# A nanobody against a Vibrio Hpt domain

We began with a 121-residue nanobody whose CDR3 lay against a mostly helical surface of its target, an Hpt domain-containing protein from Vibrio. Nothing was made or tested: all structures and binding effects were computed.

Target: PADMQHHMATVYLETMTEDLEALKAHLHEPKHLLQTVHKIKGGLAQIGLERIHQSALLTEQLGRSDSPLYQTALERLITDLELSVNDVHHWVTQHT

Starting nanobody: QVQLQESGGGLVQAGGSLRLSCAASRSIDSFAYMNWYRQPPGMQRELVATITRGGSTSYADSVKGRFTISRDRARNTVYLQMNSLKPEDTGVYYCNAEGIDWDTYTVIEYWGQGTQVTVSS

Computed backbone of the complex, before any changes:
């Protein structure tokens, strides 16, 4: 129902904004971000953002395997998350 | 889609030099590494040189001291400077890179089409 969707979107905005800022602030120490990426992955699955969830899954996999592509994936995930937060925020303001 | 395009091959006499270029369609900093391979006539493709994202290089023993891999980040291009060429350096030279395919969320290798190098005696 619409009330449930609005609630989930609001929770997404609150929690994901904080996690996104943590990613951006600690990008210089990417190995320390694995738990944050794992948390973000879980949140994306709950709200049904499938493509960004796939991006987070790949990012986590690359970080756990110490891949030189981990930094590249993190940067893409940050961009994807920024766009998603903006889109969800816009949606919420239209359904008040 | 990533595209890699080699250029700079040709016919050269033994002892001569060539410089191969590999232009990438996106930032070369997005790849884990870039390689040059070669395929001599009738033989299997073999690794010649590697440059990692961090700038470390390595070479096959057969080309050490004669070939140099380098890059130009601004032009998204990787080079292979080949000096003191020998007939056994003859073959098709391929550029190769490892990166993420964002349509499938997988790590894949990208290959160029190759450029012919022929070293005559």
């Amino acid at each position: 129902p619409a009330d449930m969707q609005h609630h989930m979107a609001t929770v997404y905005l609150e929690t994901m904004t904080e996690d996104l800022e943590a990613l951006k602030a600690h990008l210089h120490e990417p190995k320390h971000l694995l738990q944050t990426v794992h948390k973000i992955k879980g949140g994306l699955a709950q709200i049904g953002l499938e493509r960004i969830h796939q991006s987070a899954l790949l990012t986590e996999q690359l970080g756990r395997s110490d891949s030189p592509l981990y930094q590249t994936a993190l940067e893409r995930l940050i961009t994807d998350l920024e766009l998603s937060v903006n889109d969800v925020h816009h949606w919420v303001t239209q359904h008040t | 889609q990533v595209q890699l395009q080699e250029s700079g091959g040709g016919l050269v006499q033994a002892g001569g030099s060539l410089r191969l270029s590999c232009a990438a369609s996106r930032s070369i900093d997005s790849f884990a590494y870039m390689n040059w391979y070669r395929q001599p006539p009738g033989m299997q493709r073999e690794l010649v040189a590697t440059i990692t994202r961090g700038g470390s290089t390595s070479y096959a023993d057969s080309v050490k001291g004669r070939f140099t891999i380098s890059r130009d980040r601004a032009r998204n291009t990787v080079y292979l400077q080949m000096n003191s060429l020998k007939p056994e350096d003859t073959g098709v030279y391929y550029c190769n890179a490892e990166g993420i395919d964002w349509d499938t969320y997988t790590v894949i290798e990208y290959w160029g089409q190759g450029t012919q190098v022929t070293v005559s005696s």

Numbering runs sequentially along each chain, without antibody conventions. In CDR3, Ile100 rested against the target's Leu58, Leu69 and Ala73, with Val107 also on Leu69. The binder's Trp102 met the target's Ala73 and Arg76 and made a backbone hydrogen bond to Arg51. Its neighbor Tyr105 lay along Arg51, Gln54 and Ser55, hydrogen-bonding to the Arg51 backbone. From the other loops, Ala32 touched the target's Pro68 and Leu69, and Arg53 hydrogen-bonded to Thr72.

Each step mutated the nanobody, starting from the parent sequence, the best design up to that point.

## Step 1

Taken together, Ile100Val + Trp102Tyr + Glu109Arg appeared to disfavor predicted binding. The shorter Val100 kept the target's Leu58 but lost Leu69 and Ala73, while Tyr102 kept Arg51 and Arg76 but lost Ala73. Position 109 had no steady contact either way. The binder's Tyr33 replaced Ala32 against Pro68 and Leu69, and Arg53 lost its hydrogen bond. Thinner hydrophobic coverage may have been the cost.

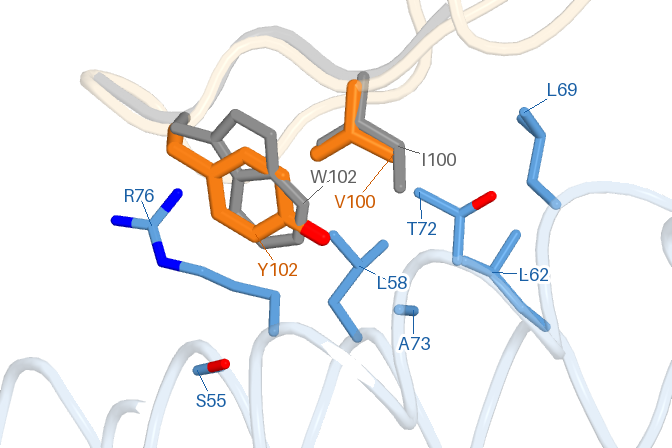
Trp102Tyr and Ile100Val near the target's Leu58, Leu69, Ala73 and Arg76, with old side chains gray, new ones orange and target residues blue. Throughout, dashed lines are the polar contacts of just the one model drawn; the text counts only contacts that most of the models share.

## Step 2

Against the target, the Phe31Trp + Ile100Leu variant was predicted to perform worse than the parent sequence. Phe31 had only grazed the target's Leu69, and leucine preserved the hydrophobic character of position 100. The variant could not be placed reliably, so contacts could not explain the loss.

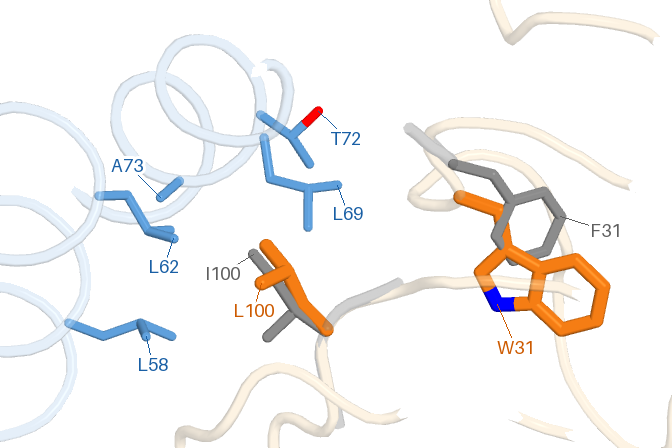
Ile100Leu and Phe31Trp beside the target's Leu58, Leu69 and Ala73.

## Step 3

Modelled binding after Asp103Arg + Val107Arg was far worse than that of the parent sequence, with no dependable binding geometry. Asp103 had sat near the target's Arg51, where another positive charge could be repelled. Val107 had covered the target's Leu69, a poor partner for a charged group.

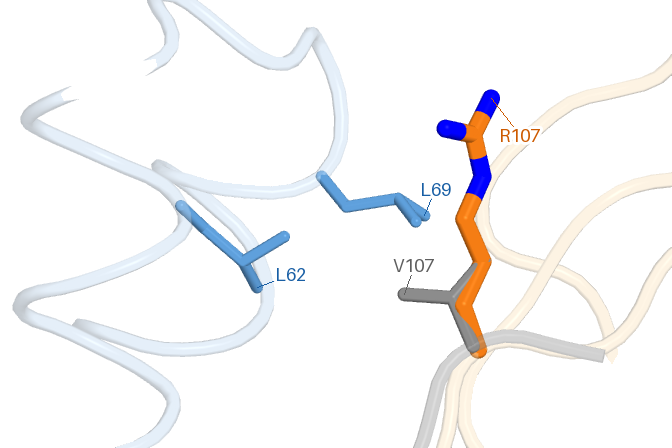
Val107Arg near the target's Leu62 and Leu69.

## Step 4

As a pair, Ser30Thr + Ile100Met appeared to disfavor predicted binding strongly, leaving the placement uncertain. Ser30 had merely brushed the target's Leu69 and Thr72. Flexible methionine may have fitted among Leu58, Leu69 and Ala73 less snugly than isoleucine.

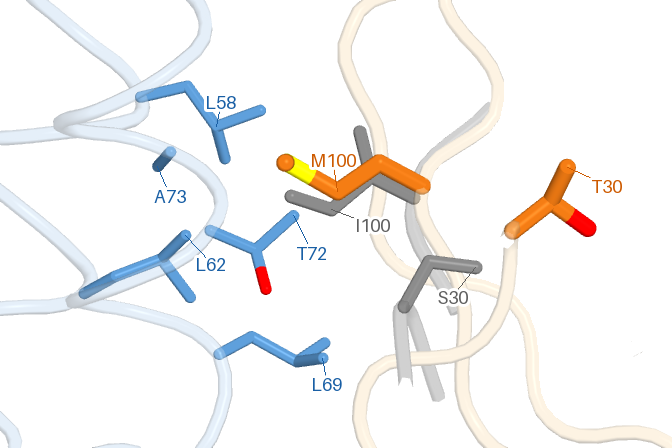
Ile100Met and Ser30Thr with the target's Leu58, Leu69, Thr72 and Ala73.

## Step 5

The Asp29Glu + Asp103Tyr + Tyr105Arg variant was predicted to perform far worse than the parent sequence, and its orientation was unresolved. Asp29 had been marginal, near the target's Thr72. The other mutations removed an acid beside the target's Arg51 and replaced the ring lying along it with a like charge, both plausible penalties.

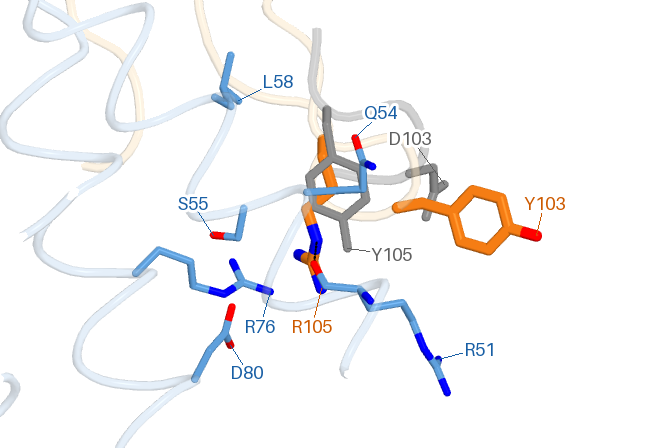
Tyr105Arg and Asp103Tyr by the target's Arg51, Gln54 and Ser55.

## Step 6

Computed binding after Ser30Asp + Ile100Tyr fell far below that of the parent sequence. No trustworthy arrangement emerged. Tyrosine may have been too bulky for isoleucine's place among the target's Leu58, Leu69 and Ala73, though the new charge at the interface edge could also have mattered.

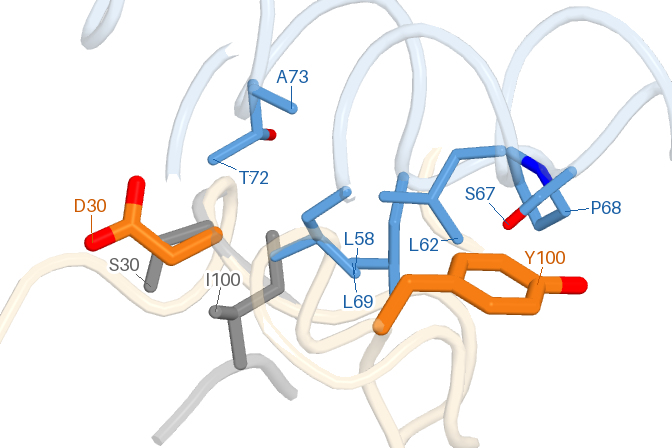
Ile100Tyr and Ser30Asp overlaid on the parent's pose, near the target's Leu58, Leu69, Thr72 and Ala73.

## Step 7

Together, Glu98Met + Trp102Tyr appeared to favor predicted binding, and this became the parent sequence. Glu98 had hardly reached the target's Leu69, whereas Met98 settled against both Pro68 and Leu69. Offering that nonpolar patch a hydrophobic chain instead of a charge probably helped, although neither mutation was tried alone.

Tyr102 again kept Arg51 and Arg76 while losing Ala73. Elsewhere on the binder, Ala32 shifted to Thr72, Tyr33 gained Leu69, and Arg53 lost its hydrogen bond.

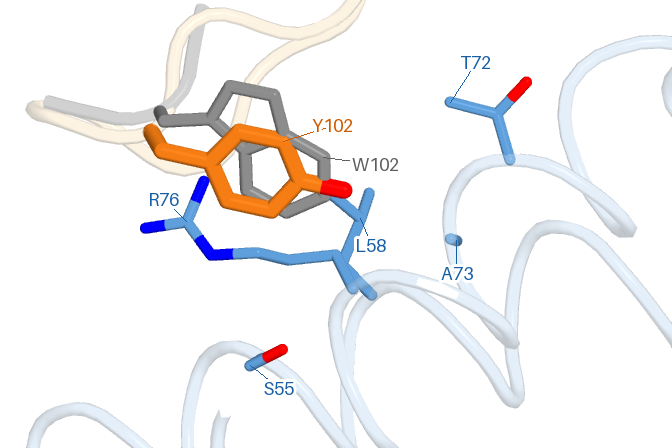
Trp102Tyr near the target's Leu58, Ala73 and Arg76.

## Step 8

Against the target, Met98Val + Gly99Leu + Tyr102Trp was expected to perform far worse than the parent sequence, and could not be positioned with confidence. Valine may have been too short to reach the target's Pro68 and Leu69, and leucine may have crowded the loop at 99. Tryptophan at 102 had been accommodated in the starting design, making it a less obvious cause.

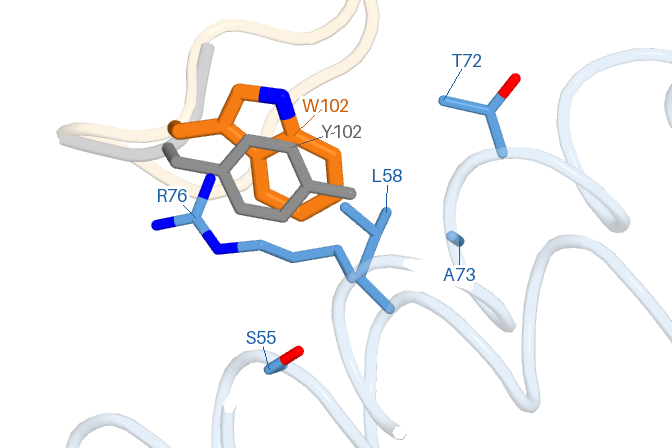
Tyr102Trp beside the target's Leu58, Ala73 and Arg76.

## Step 9

Predicted binding after Tyr33Phe + Ile100Tyr + Tyr105Trp was far worse than the parent's, without a settled geometry. Phe33 lacked the hydroxyl of Tyr33, which had hydrogen-bonded to the target's Pro68 backbone. Larger side chains at 100 and 105 may also have crowded the surface around the target's Leu58 and Arg51.

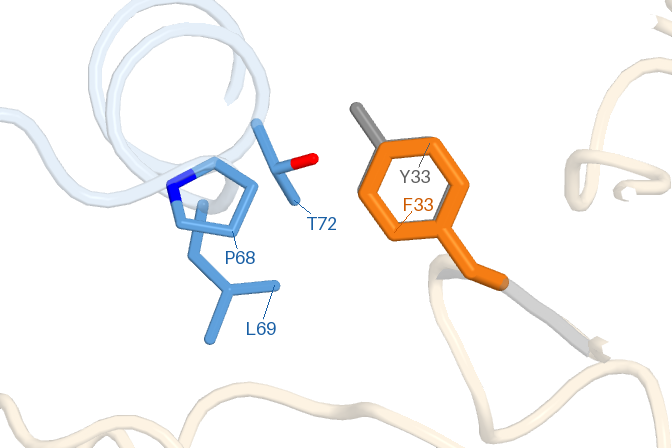
Tyr33Phe superimposed on the parent's pose, by the target's Pro68, Leu69 and Thr72.

## Step 10

In combination, Ala32Ser + Tyr33Leu + Glu109Gln appeared to favor modelled binding and was carried forward. Leu33 gave up the hydrogen bond but nestled against the target's Pro68 and Leu69, and the binder's framework Leu47 also reached Pro68. Ser32 loosened its contact with Thr72, and Gln109 had no steady partner. Nonpolar fit around Pro68 seemed to matter more than that hydrogen bond.

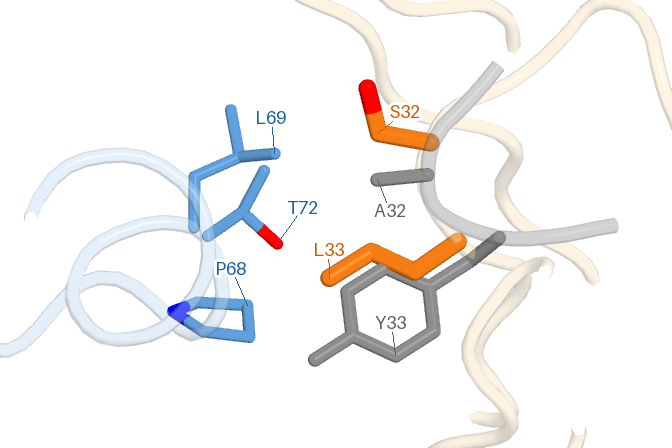
Tyr33Leu and Ala32Ser with the target's Pro68, Leu69 and Thr72.

## Step 11

The Ser32Arg + Tyr102Asp + Tyr105Phe variant was predicted to perform far worse than the parent sequence, and its placement was unreliable. Aspartate removed the ring against the target's Arg76. Phenylalanine removed the hydroxyl from Tyr105, which by now hydrogen-bonded to both the backbone and side chain of Arg51. Arg32 added bulk and charge near Leu69. Any of these could have contributed.

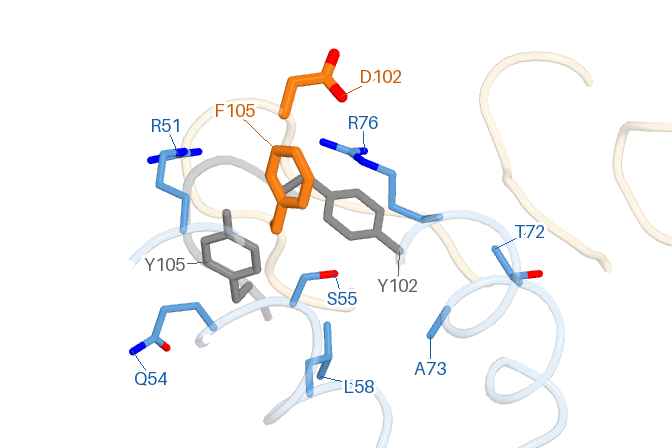
Tyr105Phe and Tyr102Asp laid over the parent's pose, near the target's Arg51, Gln54, Ser55 and Arg76.

## Step 12

Computed binding after Leu33Phe + Tyr102Pro was far worse than that of the parent sequence, with no clear orientation. Proline removed the aromatic contact with the target's Arg76 and may have distorted the backbone that bonded to Arg51. Phenylalanine may also have suited Pro68 and Leu69 less well than leucine.

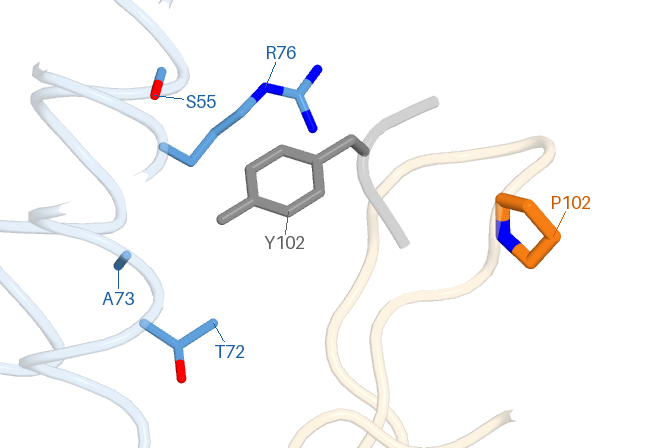
Tyr102Pro overlaid on the parent's pose, beside the target's Ala73 and Arg76.

## Step 13

Taken as a set, Ser32Ala + Gly99Asn + Ile100Leu appeared to favor predicted binding, giving a new parent sequence. Leu100 kept the target's Leu58, Leu69 and Ala73 and added Leu62, while the binder's Tyr102 gained Leu58. Ala32 and Asn99 stayed peripheral. Fuller coverage of the leucine patch was a plausible reason. However, Ile100Leu had also been part of the loss in step 2, so any benefit may have depended on its surroundings.

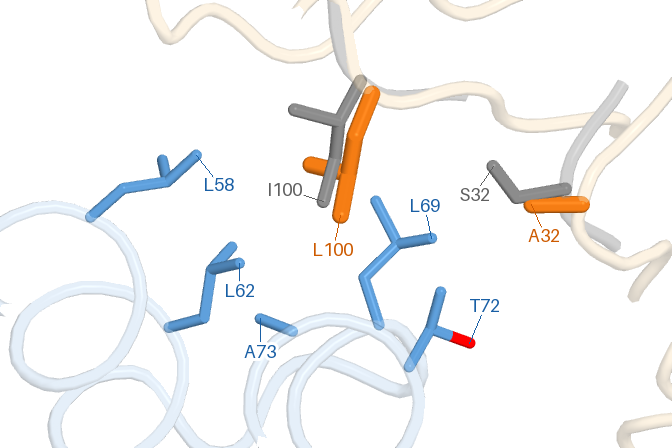
Ile100Leu and Ser32Ala near the target's Leu58, Leu62, Leu69 and Ala73.

## Step 14

Against the target, Leu33Phe + Tyr102His + Tyr105Ile was modelled as performing far worse than the parent sequence, and its position remained uncertain. Histidine offered the target's Leu58 and Arg76 a smaller, more polar ring, and isoleucine could not make side-chain hydrogen bonds to Arg51. Phe33 recurred in a large loss, though again not alone.

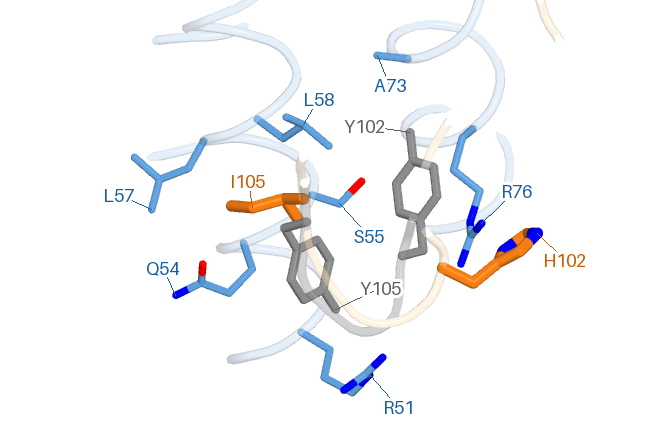
Tyr105Ile and Tyr102His set onto the parent's pose, with the target's Arg51, Ser55, Leu58 and Arg76.

## Step 15

Expected binding after Asn35Asp + Thr50Tyr + Tyr102Asn was far worse than the parent's, and no reliable complex emerged. Asn35 had rested against the target's Pro68, with Thr50 just within reach. Charge and bulk there may have disturbed that nonpolar contact, while Asn102 lacked the ring that had met Leu58 and Arg76.

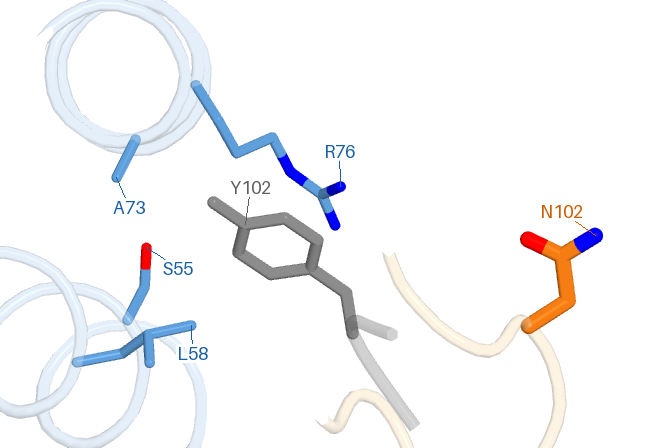
Tyr102Asn superimposed on the parent's pose, near the target's Leu58 and Arg76.

## Step 16

Jointly, Leu100Arg + Val107Ala appeared to disfavor predicted binding strongly, leaving the geometry in doubt. Arginine brought a charge to the target's Leu58, Leu62, Leu69 and Ala73, and alanine shortened the side chain covering Leu69. Both plausibly weakened the hydrophobic center.

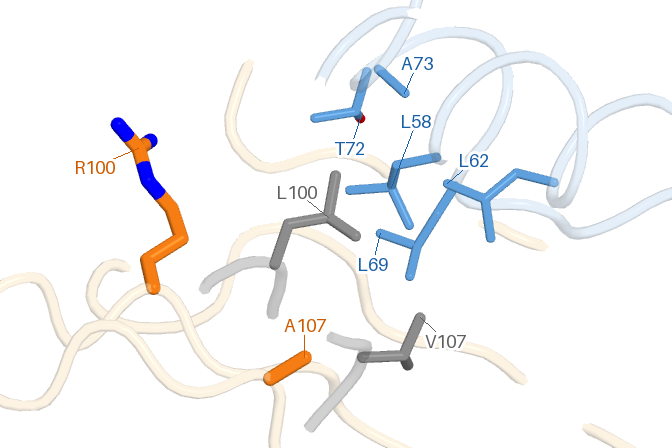
Leu100Arg and Val107Ala laid over the parent's pose, by the target's Leu58, Leu62, Leu69 and Ala73.

## The resulting design and what the target wants

The best design came from step 13 and carried Tyr33Leu + Glu98Met + Gly99Asn + Ile100Leu + Trp102Tyr + Glu109Gln. It was predicted to bind far better than the start, with moderate confidence in its interface.

Final nanobody: QVQLQESGGGLVQAGGSLRLSCAASRSIDSFALMNWYRQPPGMQRELVATITRGGSTSYADSVKGRFTISRDRARNTVYLQMNSLKPEDTGVYYCNAMNLDYDTYTVIQYWGQGTQVTVSS

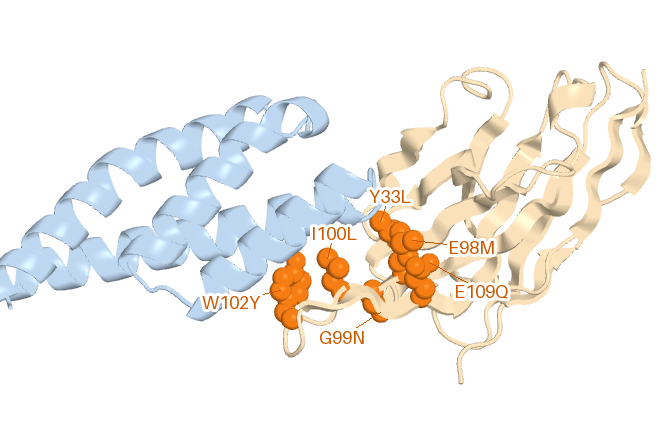
The final complex, with the target pale blue, the binder pale orange and side chains that differ from the start as orange spheres.

Because mutations always came in groups, individual preferences remain inferences. The predictions favored medium-sized hydrophobic side chains over the target's nonpolar patch. The binder's Leu100 covered Leu58, Leu62, Leu69 and Ala73. Its Leu33 and Met98 met Pro68 and Leu69, supported by Asn35 and Leu47 on Pro68 and Val107 on Leu69.

Toward the target's arginines, the predictions favored aromatic rings and polar partners. The binder's Tyr102 lay against Leu58 and Arg76 and kept its backbone bond to Arg51. Tyr105 hydrogen-bonded to Arg51 and spanned Gln54, Ser55 and Leu58, while Asp103 formed a salt bridge with Arg51.

The predictions argued against arginine at binder positions 100, 103, 105 or 107, tyrosine at 100, phenylalanine at 33, small or polar replacements at 102, and giving up Tyr105.